# Side-chain swaps in a minibinder against an enterococcal OmpR/PhoB-type protein

The starting design was a 76-residue minibinder that laid its second and third helices against a largely helical patch of its target, an OmpR/PhoB-type domain-containing protein from Enterococcus. All structures and binding changes described here came from computational prediction, and none was measured.

Target sequence: MYNLAIYNAENYSMATSIKVSEFYFNDVEQLLSHLDNIHGVIIYTTNDEHQNNVLELILTIKRHCSLPIWVRNETEQPMSKNLNLELGVLGNLDATISNEEMFAMIENTLELLNPISDESISNNNSSNQLQLNSLNCSMKLPYKAEVCLTRLEYKMVSLLASRMNQAFTYEEIYKCVWSEDGESDNSIRKYRTSNLAFHIRNKLSHHGINPKILRTVRSIGYLLDSNIESSLVKEVMQYSS

Starting design: SRLRRLIDRLKELLSEEDAEDAVIYLKYGAKDAGNDPDGEDYVVAFVLNELEISPDDEEVVDVLREIFRVYRAMNQ

Predicted structure:
Amino acid sequence: MYNLAIYNAENYSMATSIKVSEFYFNDVEQLLSHLDNIHGVIIYTTNDEHQNNVLELILTIKRHCSLPIWVRNETEQPMSKNLNLELGVLGNLDATISNEEMFAMIENTLELLNPISDESISNNNSSNQLQLNSLNCSMKLPYKAEVCLTRLEYKMVSLLASRMNQAFTYEEIYKCVWSEDGESDNSIRKYRTSNLAFHIRNKLSHHGINPKILRTVRSIGYLLDSNIESSLVKEVMQYSS
Amino acid sequence: SRLRRLIDRLKELLSEEDAEDAVIYLKYGAKDAGNDPDGEDYVVAFVLNELEISPDDEEVVDVLREIFRVYRAMNQ
């Protein structure tokens, strides 16, 4: 699975493959904060009038990482092509190239730069593969920093991870996490379980992980959702410039 | 009582199931928070997150805060 950042696009693209996940940005600081999880960047521009802003973004990205960068110019024959190439942009893509052709070229390039084994090409949702380390009570998602959990948080995440996409009841979770607690009121059990889930969600958010991967199933309990995007994208923080 | 009226109002604003869960969370959350000055904001955020209620729903948020305050006063 390749993560492709798309900067300043006016419309979401519909031409995606099963190997590429698209992440749309219209704020530079948001893009920069996610670069560790990105395999390539497309910068959209509407004309050469804004070229200085595009050049500054290219330079800023290259200071942070060595990612492939493409510039999509909506004019048919942009005058800025040579300058972008001199800065190390892999390609200038103008209006003569369809979105379908563009994404095919980008996917081929990402595969060449980051070869995937056949075992890792299962579907576009496999990016949520979770690793657990019982030695230090931590969880690890692909392209994310390790998240250190408390002992109780680790027990809950470990239980939920044993059966991804399938809910565990409040009772099952409580018994696993607080196993010697004896007889408690069902309201107290529900409260403690829900409060522990909230603590985990807050930690996920602080590490840039989508907290909705820990999903509430109303009247039942919780599950870990392997089919949802793991990266936190704050749409309220995305502005048109 | 004031608590009963607040709970009845919450049941009008939410489903009966969601209101019952919210009351459970506010009751035990107020007990755990004690006199923590940040406790009300934390417990209300917890309830909103768990029940998928918008923090911009000012009437629901106000009722949740009032119920929390009643339970906090009972614990003193």
């Amino acid at each position: 699975m390749y993560n492709l950042a798309i900067y300043n696009a006016e419309n979401y693209s519909m031409a995606t493959s099963i190997k590429v996940s698209e992440f749309y940005f219209n704020d530079v600081e948001q893009l920069l904060s996610h670069l560790d999880n990105i395999h390539g960047v497309i910068i959209y521009t509407t004309n050469d009038e804004h070229q200085n802003n595009v050049l500054e973004l290219i330079l800023t990205i290259k200071r942070h990482c060595s990612l492939p960068i493409w510039v999509r110019n909506e004019t048919e024959q942009p005058m800025s092509k040579n300058l972008n190439l001199e800065l190390g942009v892999l390609g200038n893509l103008d209006a003569t190239i369809s979105n379908e052709e563009m994404f095919a070229m980008i996917e081929n390039t990402l595969e060449l730069l980051n070869p995937i084994s056949d075992e890792s090409i299962s579907n576009n949702n496999s990016s949520n593969q979770l690793q657990l380390n019982s030695l230090n009570c931590s969880m690890k998602l692909p392209y994310k920093a390790e998240v250190c959990l408390t002992r109780l948080e680790y027990k809950m995440v470990s239980l939920l991870a044993s059966r991804m996409n399938q809910a565990f009841t409040y009772e099952e979770i409580y018994k696993c996490v607080w196993s010697e607690d004896g007889e408690s009121d069902n309201s107290i059990r529900k409260y403690r379980t829900s409060n522990l889930a909230f603590h985990i969600r807050n930690k996920l958010s602080h590490h840039g992980i989508n907290p909705k991967i820990l999903r509430t199933v109303r009247s039942i309990g919780y599950l870990l959702d392997s089919n949802i995007e793991s990266s936190l994208v704050k749409e309220v923080m995305q502005y048109s410039s | 009582s004031r608590l009963r009226r607040l709970i009845d109002r919450l049941k009008e604003l939410l489903s009966e199931e969601d209101a019952e869960d919210a009351v459970i969370y506010l009751k035990y959350g107020a007990k755990d928070a004690g006199n923590d000055p940040d406790g009300e904001d934390y417990v209300v955020a917890f309830v909103l997150n768990e029940l998928e209620i918008s923090p911009d729903d000012e009437e629901v948020v106000d009722v949740l805060r009032e119920i929390f305050r009643v339970y906090r006063a009972m614990n003193q």

Along binder helix 2, Glu17, Asp18 and Asp21 made polar contacts with a group of target residues comprising Lys190, Arg218 and Ser219. Further on, Ile24, Tyr25, Tyr28 and Asp32 covered the target surface around Ser187 and Tyr191. From binder helix 3, Tyr42, Phe46 and Asn49 gathered around the target's Phe198, while Glu50 reached its Arg201 and Tyr222.

Each round applied one or more swaps to the working design, meaning the best binder found up to that point.

## 1. Aspartate 18 to serine

The first round changed aspartate 18 to serine, replacing a helix 2 residue that formed a salt bridge with the target's Arg218. Predicted binding was about the same, and the swap was not kept. Serine made a hydrogen bond to the same arginine, which suggested that a neutral polar contact could stand in for the charge pair.

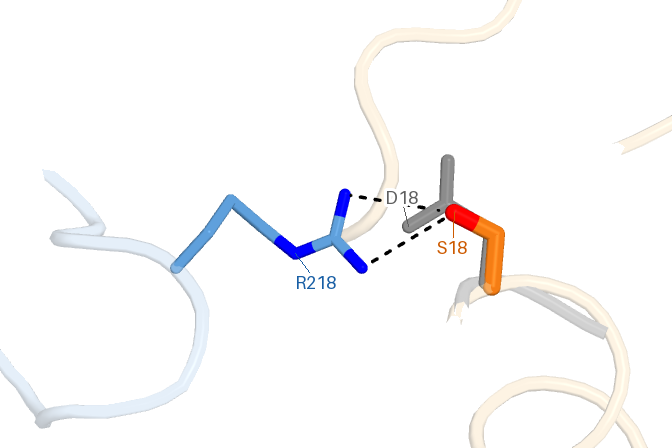
Aspartate 18 to serine beside target Arg218, with the old side chain gray, the new one orange and the target residue blue. Here and below, any dashes link polar atoms that lie close in one sampled model; the text goes by what most predictions agree on, which may be fewer bonds.

## 2. Aspartate 21 to glutamine

One helical turn along, aspartate 21 was swapped to glutamine. The aspartate had formed salt bridges with both Lys190 and Arg218 of the target. The predicted effect was negative. Glutamine hydrogen-bonded to Lys190 and packed against it but did not engage Arg218, probably because a neutral amide could not hold two basic side chains as the carboxylate had.

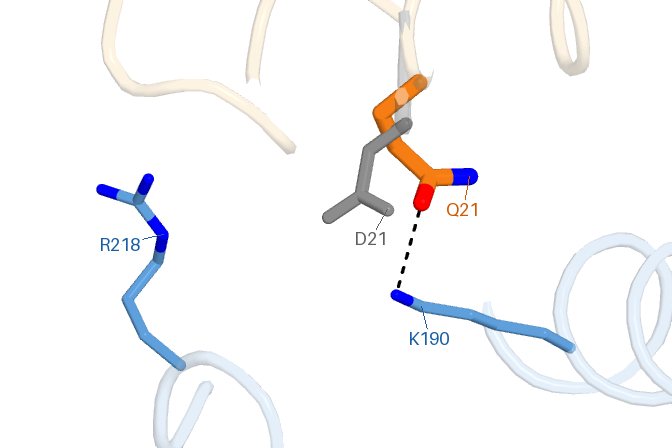
Aspartate 21 to glutamine, with target Lys190 and Arg218.

## 3. Positions 21, 28 and 51

Aspartate 21 to glutamine returned alongside tyrosine 28 to phenylalanine and leucine 51 to tyrosine. Tyr28 had rested on the target's Ser187, Ile188 and Tyr191, while Leu51, in helix 3, only grazed its Arg218.

This variant was predicted to bind worse. Phe28 preserved the packing and Tyr51 made a backbone hydrogen bond to Arg218, but Gln21 scarcely reached Lys190. The lost salt bridges were a plausible cause, given round 2, although the other swaps may have contributed.

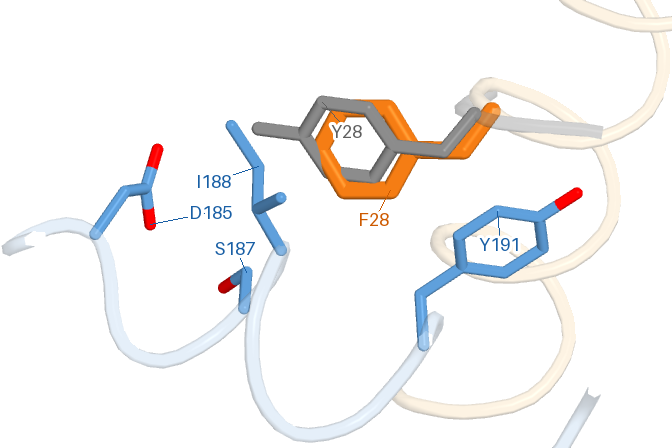
Tyrosine 28 to phenylalanine, with target Asp185, Ser187, Ile188 and Tyr191.

## 4. Aspartate 18 to isoleucine

Swapping aspartate 18 to isoleucine put a branched hydrocarbon where the binder had paired with target Arg218. The modelled interface deteriorated. Isoleucine made only glancing contact with the arginine. Set beside the serine result, this implied that the position benefited from a hydrogen-bonding group, charged or not.

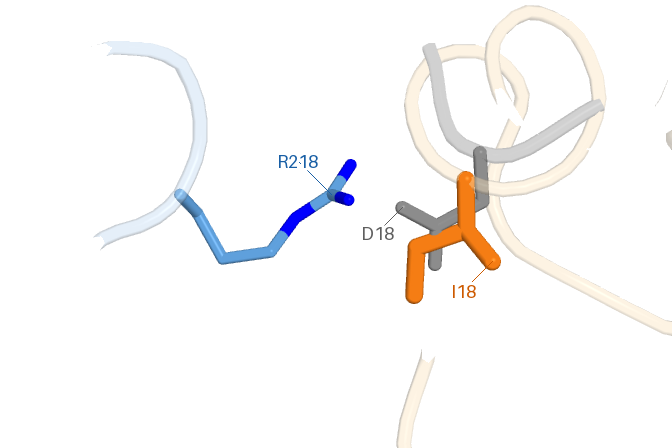
Aspartate 18 to isoleucine next to target Arg218.

## 5. Alanine 45 to isoleucine

In helix 3, alanine 45, which just brushed the target's Phe198, was changed to isoleucine. The swap was predicted to be tolerated, with no clear gain, and the working design stayed as it was. Isoleucine packed against the ring, and binder Glu17 gained a salt bridge to target Arg218. The contacts did not explain why these additions brought no benefit.

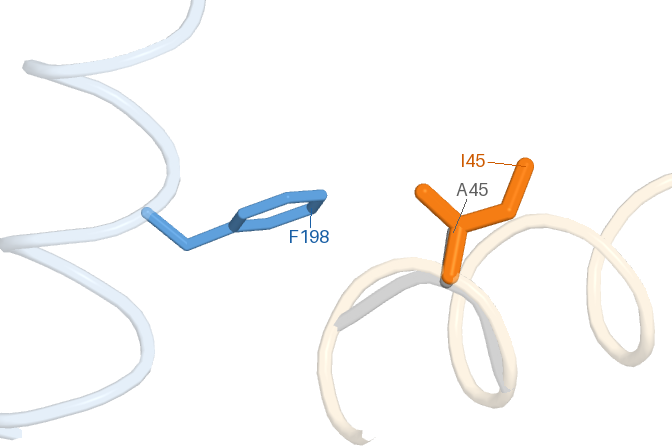
Alanine 45 to isoleucine beside target Phe198.

## 6. Positions 32 and 46

This round combined aspartate 32 to glycine with phenylalanine 46 to lysine. Asp32 had hydrogen-bonded to the target's Tyr191 and leaned against it, and Phe46 had lain across its Tyr191, Ser194, Asn195 and Phe198.

The predicted effect was strongly negative, and the binder could no longer be placed reliably. Burying a charge between two aromatic rings was probably costly, and glycine may have loosened helix 2, but the two effects could not be separated.

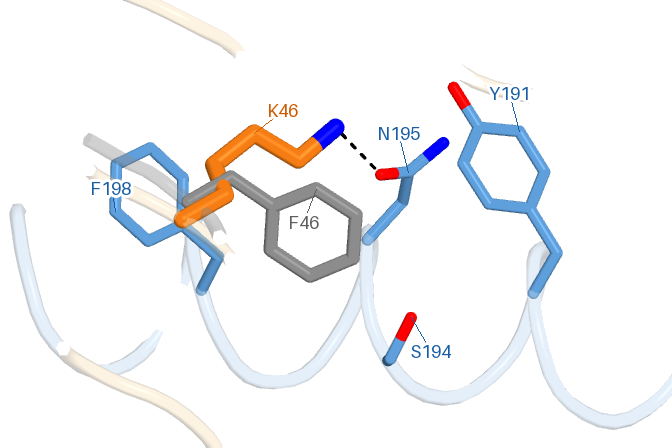
Phenylalanine 46 to lysine, with target Tyr191, Ser194, Asn195 and Phe198.

## 7. Positions 18, 28 and 42

The swaps were aspartate 18 to methionine, tyrosine 28 to phenylalanine and tyrosine 42 to aspartate. The first two positions faced the target's Arg218 and its Tyr191 patch, respectively. Tyr42, in helix 3, had hydrogen-bonded to target Asn195 and His199 and packed against Phe198 and His199.

Together they were predicted to be damaging. Met18 lay against Arg218 without a salt bridge, Phe28 retained its packing, and the short Asp42 hardly reached Phe198. Lost contacts at either 18 or 42 could have accounted for the decline.

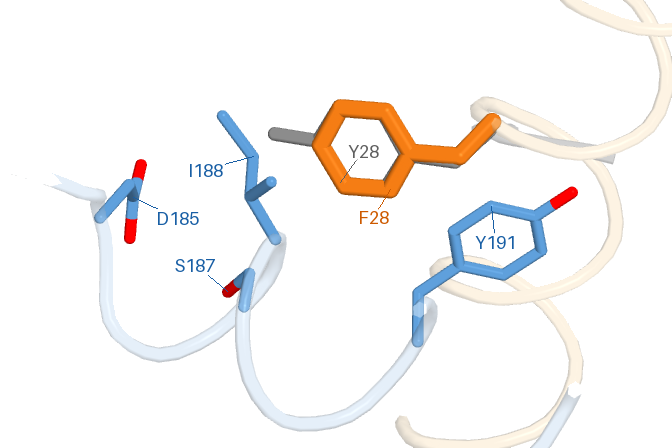
Tyrosine 28 to phenylalanine among target Asp185, Ser187, Ile188 and Tyr191.

## 8. Positions 17 and 50

Glutamate 17 to proline was paired with glutamate 50 to proline. Glu17 had hydrogen-bonded to target Ser219. Glu50 had packed against the target's Ser194 and Tyr222, with a hydrogen bond to the latter and a salt bridge to Arg201.

The variant was predicted to bind far worse, and no dependable bound arrangement emerged. Proline lacks a backbone amide hydrogen, so distortion of one or both binding helices was a likely cause.

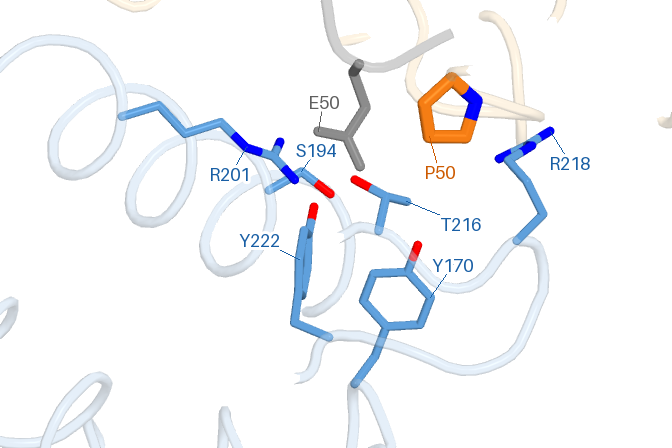
Glutamate 50 to proline, overlaid on the earlier design's pose, with target residues including Ser194, Arg201 and Tyr222.

## 9. Positions 25 and 50

Tyrosine 25 to phenylalanine came with glutamate 50 to valine. Tyr25 had packed against the target's Tyr191 and Ser194 and hydrogen-bonded to that serine, while Glu50 held its polar links to target Arg201 and Tyr222.

The modelled interface improved, and this variant became the working design. Phe25 now packed against Lys190 as well as Tyr191 and Ser194. Val50 sat on Ser194 and made a backbone hydrogen bond to target Thr216. Elsewhere, binder Asn49 picked up a hydrogen bond to Arg201, and Tyr42 lost its packing on target His199. The surface around Ser194 may have suited nonpolar neighbours, though neither swap could be credited alone.

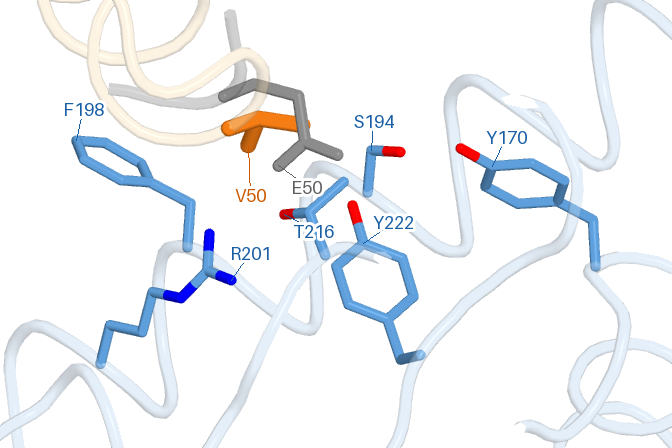
Glutamate 50 to valine, with target residues including Ser194, Arg201, Thr216 and Tyr222.

## 10. Isoleucine 24 to valine

Changing isoleucine 24 to valine removed one carbon from a helix 2 side chain resting on target Ser187. The predicted effect was positive, and the swap was carried forward. Valine touched the same serine, so the contacts offered no clear explanation.

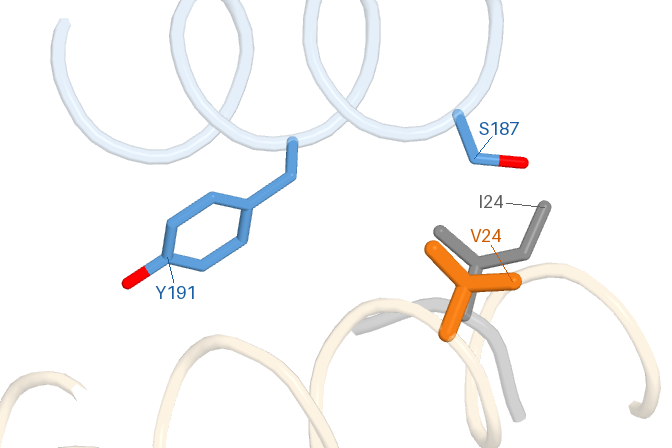
Isoleucine 24 to valine, with target Ser187 and Tyr191.

## 11. Positions 15, 29 and 46

This round made three swaps: serine 15 to glutamate, glycine 29 to valine and phenylalanine 46 to tryptophan. Ser15 lay in a loop without lasting target contact, Gly29 skimmed target Tyr191, and Phe46 spanned the surface from that tyrosine to Phe198.

The combination was predicted to be severely damaging and left the binder's placement uncertain. Enlarging two residues next to Tyr191 may have crowded the centre of the interface.

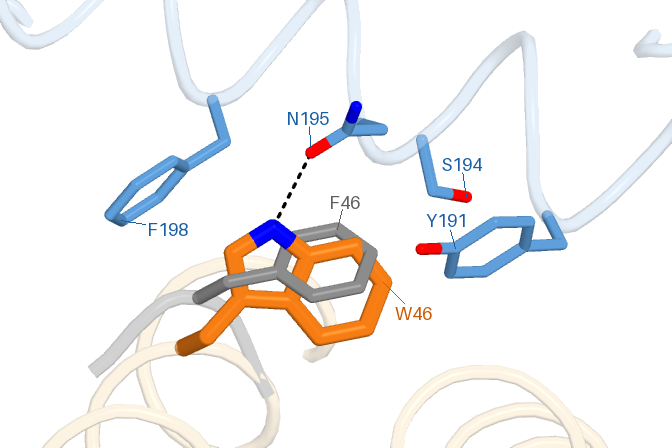
Phenylalanine 46 to tryptophan, with target Tyr191, Ser194, Asn195 and Phe198.

## 12. Positions 16 and 28

Glutamate 16 to proline accompanied tyrosine 28 to isoleucine, both in helix 2. Glu16 had no persistent partner on the target. In the working design, Tyr28 now hydrogen-bonded to target Asp185 besides covering Ser187, Ile188 and Tyr191.

The pair was predicted to bind worse. Pro16 also lacked a steady partner, and Ile28 kept the packing without the hydrogen bond. Binder Asp32 lost both its hydrogen bond and its packing with Tyr191, suggesting that the disturbance spread along the helix.

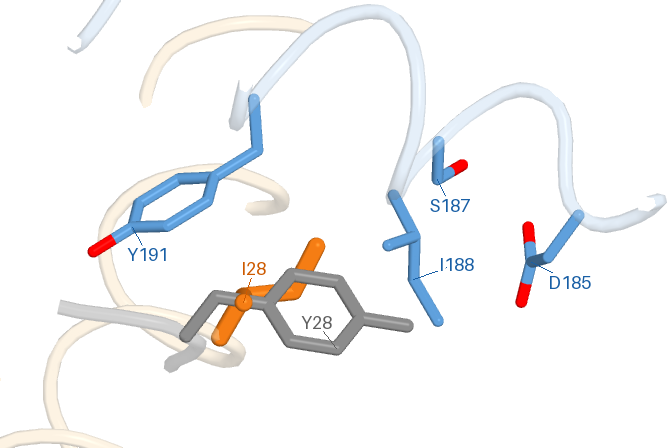
Tyrosine 28 to isoleucine, with target Asp185, Ser187, Ile188 and Tyr191.

## 13. Positions 17, 28 and 29

Helix 2 received glutamate 17 to arginine, tyrosine 28 to arginine and glycine 29 to isoleucine. On the target, the old residues had respectively contacted Ser219, the patch from Asp185 to Tyr191 and, faintly, Tyr191.

The modelled interface deteriorated sharply, with no trustworthy pose remaining. Arg17 may have been repelled by target Arg218, and Ile29 may have collided with Tyr191. As in round 11, a branched residue had replaced Gly29, but again in company with other swaps.

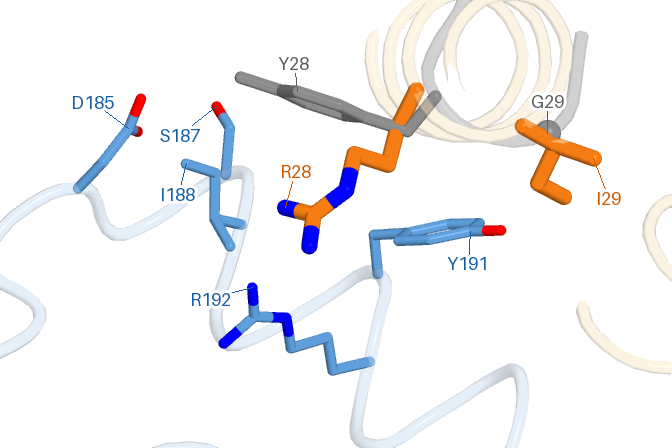
Tyrosine 28 to arginine and glycine 29 to isoleucine, overlaid on the earlier design's pose, with target Asp185, Ser187, Ile188, Tyr191 and Arg192.

## 14. Positions 24 and 45

Valine 24 to glutamate was tried with alanine 45 to tryptophan. Val24 had packed against target Ser187, and Ala45 lay at the margin of target Phe198.

The predicted effect was negative. Glu24 still met Ser187, to which binder Tyr28 gained a hydrogen bond, while tryptophan made little contact with Phe198 despite its size. The contacts did not explain the loss, though the added charge or bulk might have been responsible.

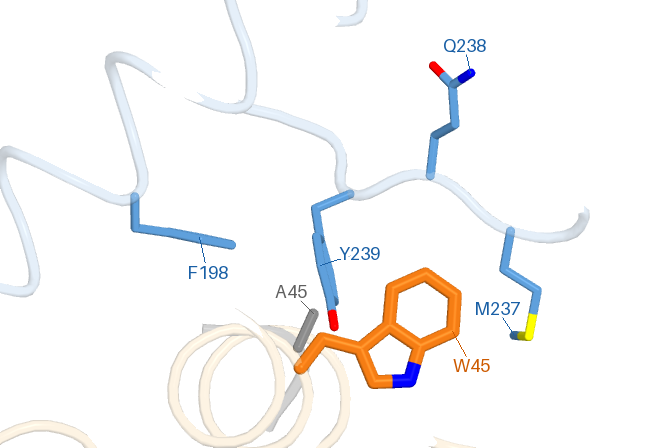
Alanine 45 to tryptophan, with target Phe198, Met237, Gln238 and Tyr239.

## 15. Tyrosine 28 to isoleucine

Tyrosine 28 to isoleucine was next made alone, replacing the ring that covered target Ser187, Ile188 and Tyr191 and bonded to Asp185. It was predicted to be damaging. Isoleucine retained the packing partners but lost the hydrogen bond, and binder Asp32 stopped packing against Tyr191. The proline of round 12 was thus unnecessary for a decline, and tyrosine's ring, its hydroxyl or both appeared to matter.

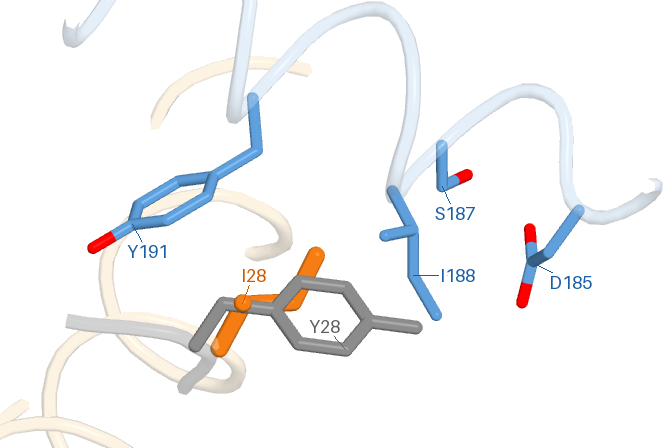
Tyrosine 28 to isoleucine beside target Asp185, Ser187, Ile188 and Tyr191.

## 16. Positions 24, 46 and 52

The swaps were valine 24 to glutamine, phenylalanine 46 to methionine and glutamate 52 to aspartate. Val24 had rested on target Ser187, Phe46 on Tyr191, Ser194, Asn195 and Phe198, and the loop residue Glu52 had just reached target Thr216.

This variant was predicted to bind better and became the working design. Gln24 stayed on Ser187, Met46 kept the old partners except Ser194, and Asp52 had no stable target contact. Binder Tyr28 gained a hydrogen bond to Ser187, but that had also appeared in round 14 and so did not guarantee a gain. Flexible methionine may have fitted more easily between the target's rings, although its contribution was not isolated.

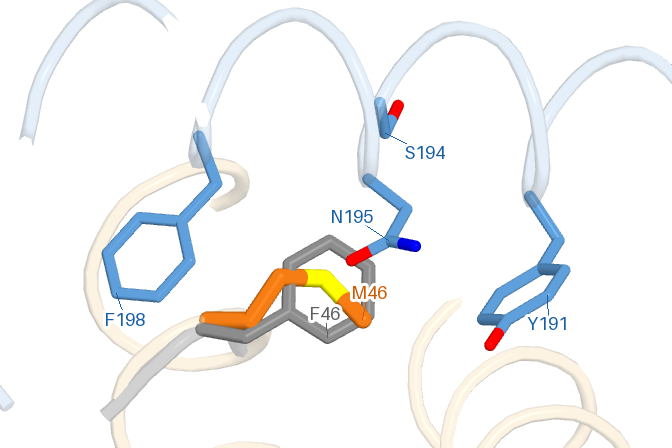
Phenylalanine 46 to methionine, with target Tyr191, Ser194, Asn195 and Phe198.

## 17. Positions 28 and 32

Tyrosine 28 to phenylalanine was combined with aspartate 32 to threonine. Tyr28 had hydrogen-bonded to target Asp185 and Ser187, and Asp32 to target Tyr191.

The predicted effect was strongly negative, and neither swap was kept. Phe28 preserved the ring's packing but lost both hydrogen bonds, and Thr32 only grazed Tyr191. These polar contacts seemed to matter as a group, with packing alone unable to replace them.

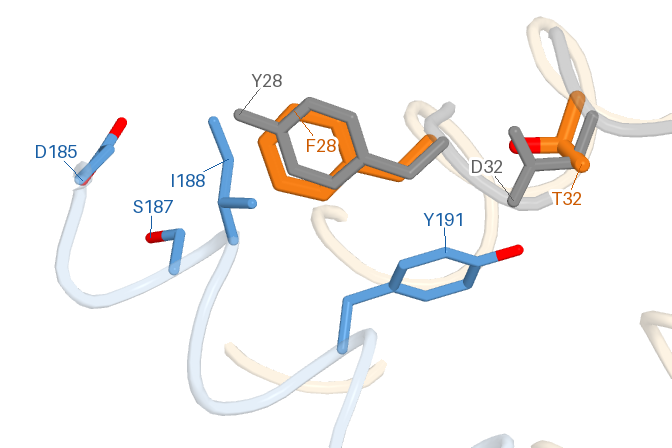
Tyrosine 28 to phenylalanine and aspartate 32 to threonine, with target Asp185, Ser187, Ile188 and Tyr191.

## The resulting design and the target's preferences

The best design was that of round 16, which had a confidently modelled interface and was predicted to bind far better than the start. It carried Phe25 and Val50 from round 9, together with Gln24, Met46 and Asp52, the glutamine having displaced the valine of round 10.

Final design: SRLRRLIDRLKELLSEEDAEDAVQFLKYGAKDAGNDPDGEDYVVAMVLNVLDISPDDEEVVDVLREIFRVYRAMNQ

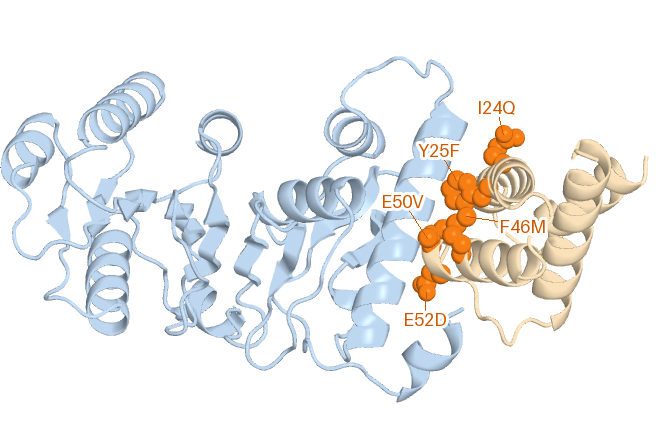
The whole final complex, with the target pale blue, the binder pale orange and side chains that differ from the start as orange spheres.

The predictions favored a nonpolar centre bordered by specific polar contacts. At the centre, binder Phe25, Met46 and Val50 covered the target helix around Tyr191, Ser194 and Phe198, although each had arrived with other swaps. At the border, the clearest preferences were for aspartate at 21, bridging target Lys190 and Arg218, a hydrogen-bonding residue at 18, and tyrosine at 28, which with Asp32 held the target's Asp185, Ser187 and Tyr191. Binder Tyr42 and Asn49 completed the rim at target Asn195, His199 and Arg201, and position 24 accommodated valine or glutamine.

The predictions disfavored neutralizing position 21 with glutamine or placing isoleucine at 18 or 28. Less certainly, because the evidence came from combined swaps, they also argued against proline within the binding helices, lysine or tryptophan at 46, branched residues at 29, aspartate at 42, and removing the hydrogen bonds of 28 and 32 together.